Fitting a nanobody to the charged helices of a Spirochaetota regulatory protein

A surface crowded with glutamates and arginines is awkward to bind. Covering a charge strips away its water, so a binder must offer a polar partner in return while also fitting the small hydrophobic patches nearby. This mostly helical site on a regulatory protein from Spirochaetota posed that problem.

Target sequence: MSDSADVTNEVLRGEILTAAIGAFNAAGARFTLNDVCRPLRISKKTIYTVFPGKEALLCAMIDEGFRRVKEEEELIYLDGTMSTAEKIRRIVIVIPESFRRLDFRKFASLRDGYPAVYAQIVQHLETGWDRTLELFEKGMREGTLRRFPLPLVKAMIESSMEAFLLGKYPDDIEYEQALDLMMEIFMKGLLAREDMA

Starting nanobody: QVQLVESGGGLVQAGGSLRLSCGASGTIFSIYSMGWYRQASGKQRELVASIYTDGGTLYADSVKGRFTISRDNAKNTVYLQMNSLKPEDTAVYYCKATLSTRPDYDDYWGQGTQVTVSS

The two are predicted to dock like this:
Amino acid sequence: MSDSADVTNEVLRGEILTAAIGAFNAAGARFTLNDVCRPLRISKKTIYTVFPGKEALLCAMIDEGFRRVKEEEELIYLDGTMSTAEKIRRIVIVIPESFRRLDFRKFASLRDGYPAVYAQIVQHLETGWDRTLELFEKGMREGTLRRFPLPLVKAMIESSMEAFLLGKYPDDIEYEQALDLMMEIFMKGLLAREDMA
Amino acid sequence: QVQLVESGGGLVQAGGSLRLSCGASGTIFSIYSMGWYRQASGKQRELVASIYTDGGTLYADSVKGRFTISRDNAKNTVYLQMNSLKPEDTAVYYCKATLSTRPDYDDYWGQGTQVTVSS
């Protein structure tokens, strides 16, 4: 009896989460619970049996997005054809696919309207550094990176990324461009040798 | 419990094609993210491609443009179409299933199928 109810809830959660990702891809942060309910032919009450509201559903979507990011980071980490420096440049700026469609100028309203979602994103940014720190340590051991206090480097990158989440970059560039330029600047300062020729 | 069975491996000459299949049993396939991994002799197991519940995909750079992952939820099957095969693609290929709503859930793995690409 409990095993059957658990399977039913797991299926329902999976279907709702998949539909919500689709609605988010189509409408961005403006999607409504009705955008989830219509394709599944369910009620909002049914959603509430497994998610206690839109904020909880958004948090689950963020967790899934970052799980996919971890897969992409692993591809980068294990790629034997990339230098340590190239791995660092790429791995730091992997973002969920759904974030690539957001107008990040409007992200500040997410913090005001859905503080748990914002907190979840920040937590993922703070805790997703294991592979990246290993690469930094390797680069310093190999002599391809200058020696720096890694907690300081991490704090500088995290603070910049959070500022960009709040729209603090020029109006004429996109969020992904801001991340790319940030890492270009940081890597030129982090590499052990300046080759001007 | 989920059981995964890979098939379609074999010996093929460079430039050739193979299609791998992974059949799933024991649960509702549509709520699982599916992936193909490979392990060459003496190397770490590596992700080749993923396909998520919403149809989104991810590919290793070494296989982009040559390999295509797809899923048929009605048949509980994920496929890997491998074109323009190279000797470097020689490995045991494993299917993986991950429950998207529970990232702390154990992954399910198949037993693997050998792909050998001769020059």
């Amino acid at each position: 009896m409990s095993d059957s109810a658990d399977v039913t809830n797991e299926v329902l959660r999976g279907e709702i989460l998949t539909a919500a990702i689709g609605a988010f891809n189509a409408a961005g942060a403006r999607f409504t619970l009705n955008d989830v309910c219509r394709p599944l032919r369910i009620s909002k009450k049914t959603i509430y049996t497994v998610f206690p509201g839109k904020e909880a559903l958004l948090c689950a979507m963020i967790d899934e997005g970052f799980r996919r990011v971890k897969e992409e980071e692993e591809l980068i980490y294990l790629d034997g054809t990339m230098s340590t420096a190239e791995k660092i440049r790429r791995i730091v700026i992997v973002i969920p696919e759904s974030f690539r469609r957001l107008d990040f100028r409007k992200f500040a309203s997410l913090r005001d309207g859905y503080p748990a979602v914002y907190a979840q994103i920040v937590q993922h940014l703070e805790t997703g550094w294991d592979r990246t720190l290993e690469l930094f340590e390797k680069g310093m051991r190999e002599g391809t990176l200058r020696r720096f206090p890694l907690p300081l480097v991490k704090a500088m990158i995290e603070s910049s990324m959070e500022a960009f989440l709040l729209g603090k970059y020029p109006d004429d560039i996109e969020y992904e461009q801001a991340l790319d330029l940030m890492m270009e600047i940081f890597m030129k300062g982090l590499l052990a040798r300046e080759d001007m020729a | 419990q989920v059981q995964l069975v890979e098939s379609g491996g074999g010996l093929v000459q460079a430039g050739g094609s193979l299609r791998l299949s992974c059949g799933a049993s024991g649960t509702i396939f549509s709520i699982y993210s599916m992936g193909w991994y490979r392990q060459a002799s003496g190397k770490q197991r590596e992700l080749v491609a993923s396909i998520y519940t919403d149809g989104g995909t991810l590919y290793a750079d070494s296989v982009k443009g040559r390999f295509t992952i797809s899923r048929d939820n009605a048949k509980n099957t994920v496929y890997l179409q491998m074109n323009s095969l190279k000797p470097e693609d020689t490995a045991v290929y494993y299917c993986k299933a991950t429950l998207s709503t529970r990232p702390d859930y154990d992954d399910y793995w198949g037993q693997g199928t050998q792909v050998t690409v001769s020059s």

Residues are numbered sequentially along each chain, not by an antibody convention. All structures and binding outcomes here were computed, not measured.

At the start, the nanobody's CDR1 and CDR3 loops met the target around E10, V11 and G14. CDR2 reached from target T18 and I21 across to R68, E71 and L75, with framework residues also joining in. Each replacement was made in the best design so far and compared with it.

L99R, in CDR3, scored far below the starting design. The leucine had rested against target E10, and although arginine could in principle pair with that glutamate, the variant had no reliable predicted pose. A nearby opposite charge was evidently not enough.

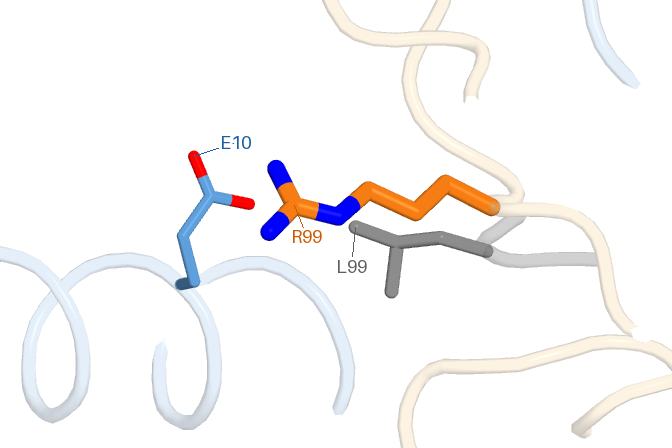
L99R beside target E10, with the old side chain in gray, the new one in orange and the target in blue. These views use one predicted model apiece and draw its polar contacts as dashes; the text counts only contacts that most of the models share.

L58P, in CDR2, brought a large predicted loss. The leucine had lain across target E71, E72 and L75, and with proline the binding arrangement became uncertain. Proline has less reach and restricts the backbone, either of which could have undone that packing.

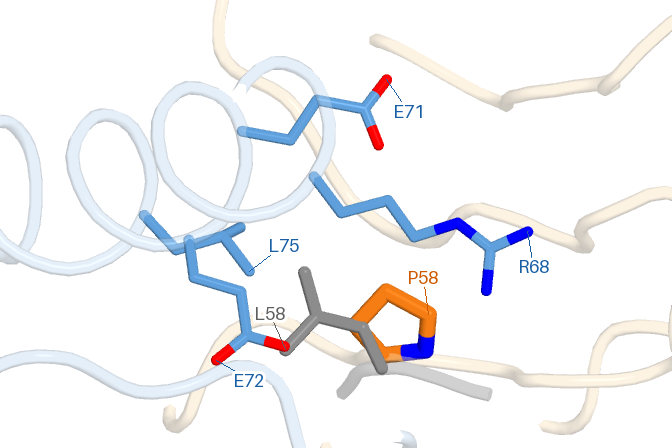
L58P with target R68, E71, E72 and L75.

L58F was strongly disfavored by the calculation. Phenylalanine kept the position hydrophobic, yet the nanobody could not be placed with confidence. The patch formed by target L75 and the neighboring glutamates may accommodate a branched leucine better than a broad, flat ring.

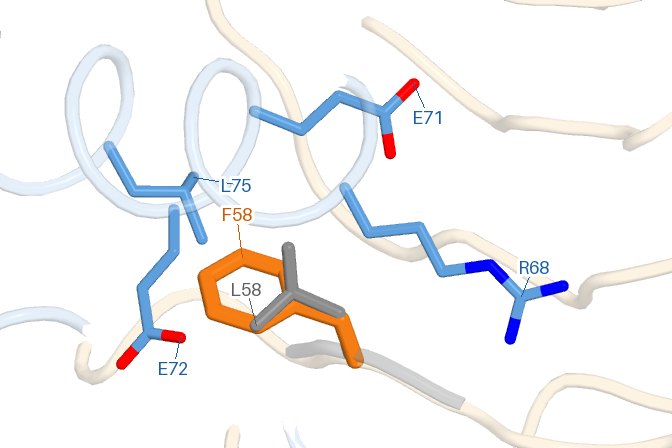
L58F laid onto the earlier pose, near target E71, E72 and L75.

With Y52H, in CDR2, predicted affinity was far lower. Tyrosine had done two jobs, leaning against target R68 and hydrogen bonding to E71. No dependable pose emerged for the histidine variant, whose shorter side chain probably could not do both.

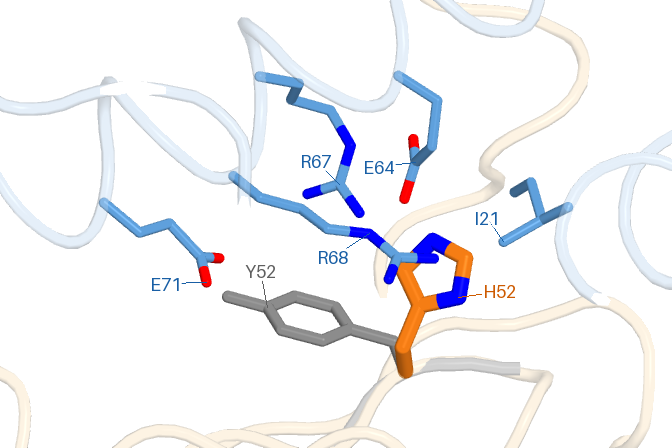
Y52H overlaid on the earlier pose, among target residues including R68 and E71.

S100G, in CDR3, scored far below the starting design. Serine had only grazed target L17, E64 and R67. Glycine kept just a faint contact with E64, and binder T101 lost its packing against target L17. These small changes hardly explain so large a loss, though a loosened loop may have contributed.

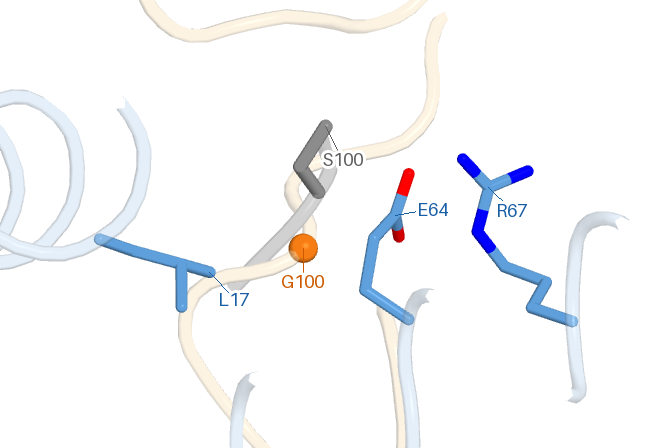
S100G with target L17, E64 and R67.

S33R, in CDR1, was expected to be a much weaker binder. The serine had hydrogen bonded to target R67, whereas the variant had no well-defined pose. A long, positive side chain here would plausibly both crowd and repel that arginine.

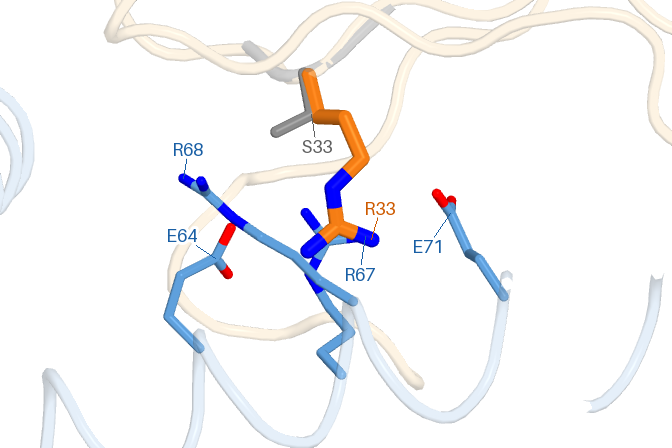
S33R laid onto the earlier pose, with target E64, R67, R68 and E71.

I28T, also in CDR1, gave a predicted gain. Threonine sat against target V11 as isoleucine had, so the contacts do not explain the improvement. Binder T101 again lost its packing against target L17, suggesting that this contact was dispensable. I28T was carried forward in the best design so far.

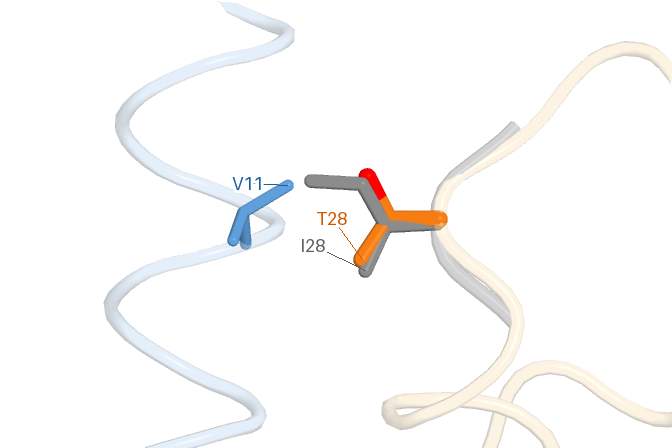
I28T beside target V11.

P103G, in CDR3, was favored by the calculation over the I28T design. Proline had pressed against target R67, while glycine made no consistent contact with the target. Elsewhere, binder S100 gained backbone and side-chain hydrogen bonds to target R13, and binder I31 gained packing against E15. In exchange, binder K96 lost its salt bridge with target E71, and binder T101 its packing against R13. Freeing the backbone may have let the loop settle into a better hydrogen-bonding position. I28T/P103G became the best design so far.

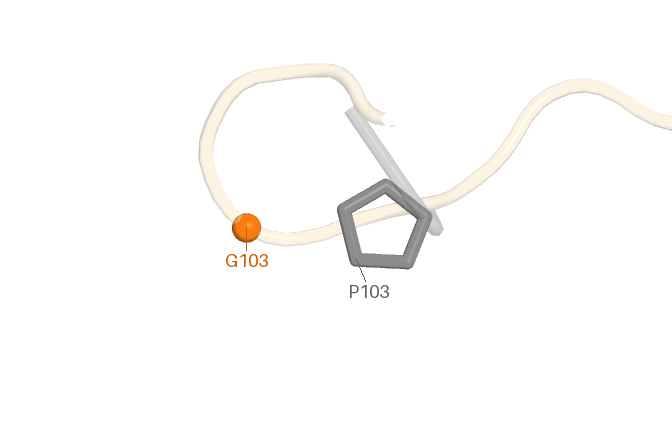
P103G, with the previous binder laid onto the new pose and no target residue close enough to draw.

T53V, in CDR2, produced a large predicted loss against I28T/P103G. Threonine had been in contact with target T18, and the valine variant could not be reliably positioned. The two side chains are almost the same size, which points to the hydroxyl as important. T53 had hydrogen bonded to T18 in the starting model, although by this stage only packing was evident.

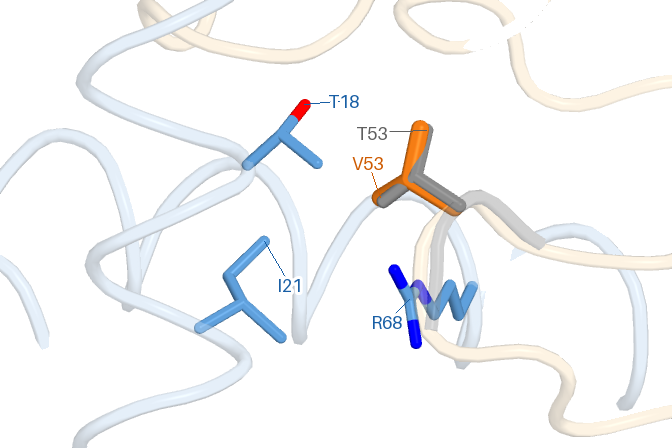
T53V overlaid on the earlier pose, with target T18, I21 and R68.

Y52V scored far below the best design so far. Valine has neither the ring that lay against target R68 nor the hydroxyl that reached E71, and no convincing complex was predicted. Together with the histidine result, this suggests that the position needs tyrosine's combination of length, flat surface and polar tip.

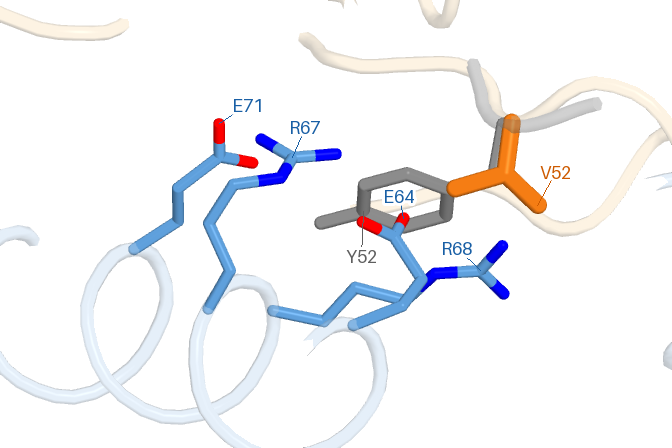
Y52V laid onto the earlier pose, with target E64, R67, R68 and E71.

Predicted affinity was lower with S30L, in CDR1. Serine had just brushed target T18, and leucine made only glancing contact with E15 and T18. The larger hydrophobic group probably stayed mostly exposed beside a charged residue, with little packing to show for it.

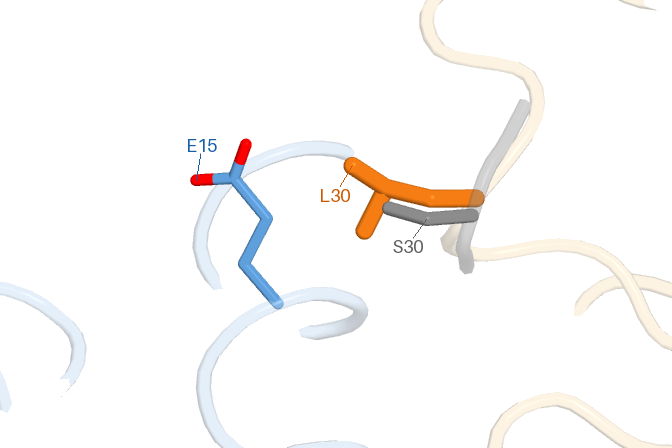
S30L near target E15.

The calculation disfavored Y105N, in CDR3. Tyrosine had lain against target R67 and hydrogen bonded to the backbone of D63. Asparagine kept the R67 contact but lost the hydrogen bond, presumably for lack of reach. The side-chain hydrogen bond from binder S100 to target R13 disappeared too.

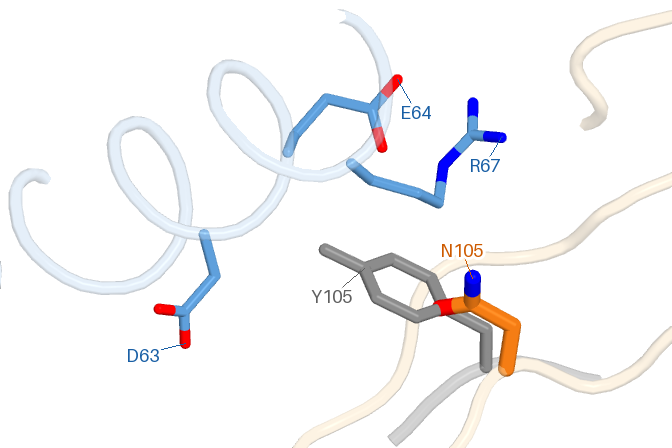
Y105N with target D63, E64 and R67.

L58M was expected to bind much more weakly. Methionine is usually a mild substitute for leucine, but here the fit over target E71, E72 and L75 gave way to an uncertain pose. Since proline and phenylalanine had fared similarly, leucine's particular shape seemed to matter beyond its hydrophobicity.

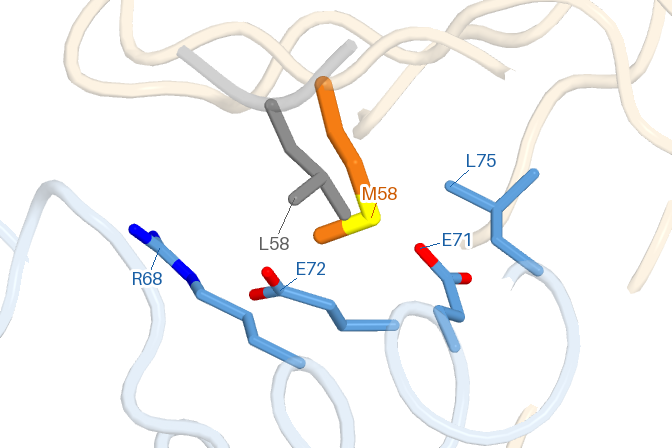
L58M with target R68, E71, E72 and L75.

I31L, in CDR1, brought a large predicted loss. Isoleucine had nestled against target G14 and E15, whereas leucine met E10, V11 and G14. Glycine leaves a shallow hollow on a helix, and isoleucine, branching closer to the backbone, may fill it better. The shifted contacts alone do not account for the size of the loss.

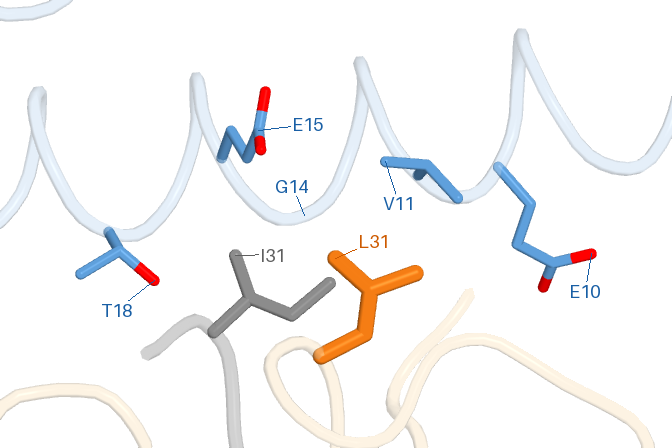
I31L among target E10, V11, G14, E15 and T18.

T101Y, in CDR3, scored below the best design so far. Threonine had touched target E10. Tyrosine kept that contact, hydrogen bonded to the E10 backbone and spread onto R13 and G14. However, binder S100 lost its hydrogen bonds to target R13 and bonded to E64 instead. The ring's new contacts apparently did not repay the disturbance to its neighbor.

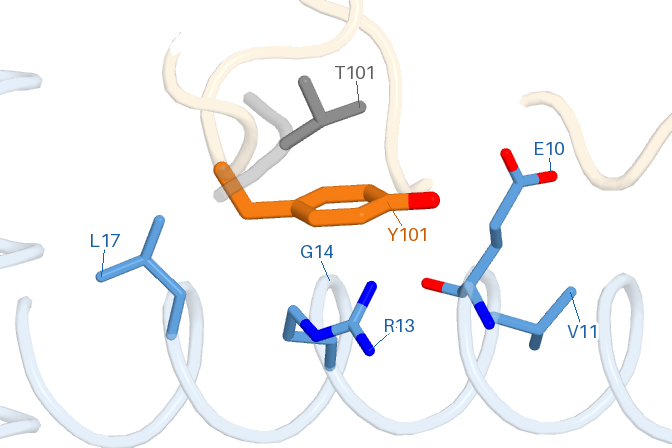
T101Y among target residues including E10, R13 and G14.

With D54I, in CDR2, predicted affinity fell sharply. Aspartate had formed a salt bridge with target R68, hydrogen bonded to N25 and rested against I21. The variant yielded no trustworthy pose. Isoleucine might suit I21, but it can make neither polar interaction, which probably mattered more.

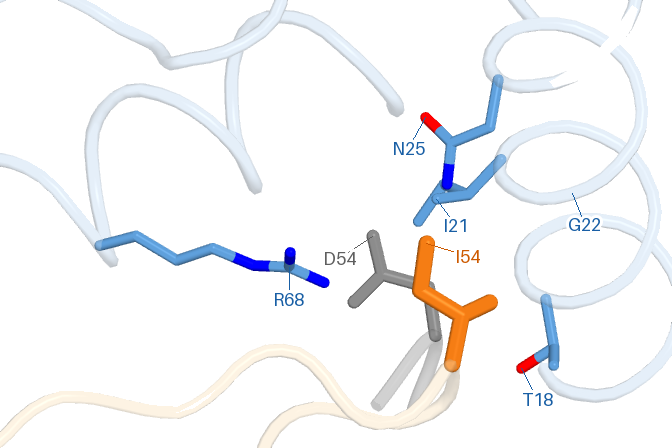
D54I overlaid on the earlier pose, near target I21, N25 and R68.

S30R scored about level with the best design so far. Where serine had only skimmed target T18, arginine formed a salt bridge with E15. Such a pair at the edge of an interface may gain little, because water competes for both charges and a long side chain must give up motion. The replacement was not kept.

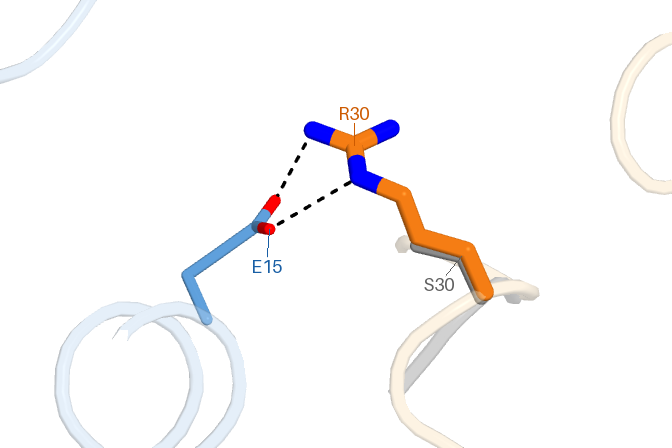
S30R beside target E15.

The best design overall was I28T/P103G. It was expected to be a much stronger binder than the starting nanobody, and its interface was modelled with confidence.

Final nanobody: QVQLVESGGGLVQAGGSLRLSCGASGTTFSIYSMGWYRQASGKQRELVASIYTDGGTLYADSVKGRFTISRDNAKNTVYLQMNSLKPEDTAVYYCKATLSTRGDYDDYWGQGTQVTVSS

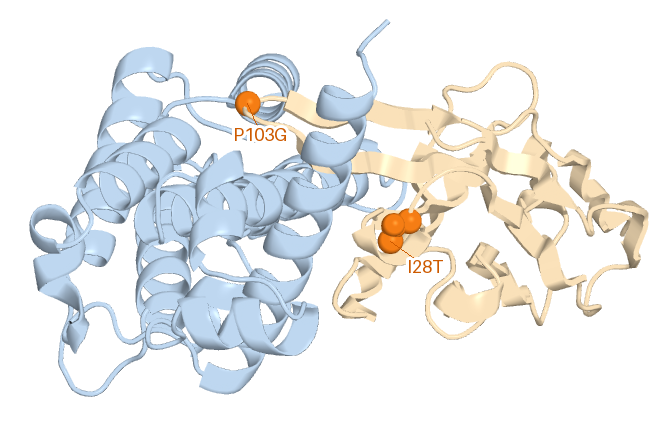
The final complex, with the target in pale blue, the binder in pale orange and the I28T and P103G replacements as orange spheres.

For this target, the predictions favored well-placed polar partners for the charged cluster of R67, R68 and E71. On the binder, that meant a small serine at 33 for R67, serine at 50 and tyrosine at 52 for E71, and aspartate at 54 for R68 and N25. They also favored threonine at binder position 53, beside target T18, and a tyrosine at 105 long enough to reach the target backbone at D63.

At the hydrophobic contacts they favored specific shapes: binder I31 over target G14 and E15, and binder L58, alongside framework L47, over target E71 and L75. The room for improvement lay outside these anchors, with threonine at 28 and glycine at 103, the latter accompanied by hydrogen bonds between binder S100 and target R13.

The predictions argued against shortening either tyrosine, making binder positions 30, 53 or 54 hydrophobic, and trusting seemingly conservative swaps at 31 or 58. They also disfavored arginine at 33 or 99, glycine at 100 and a bulky ring at 101. Preserving the existing fit generally counted for more than adding a contact.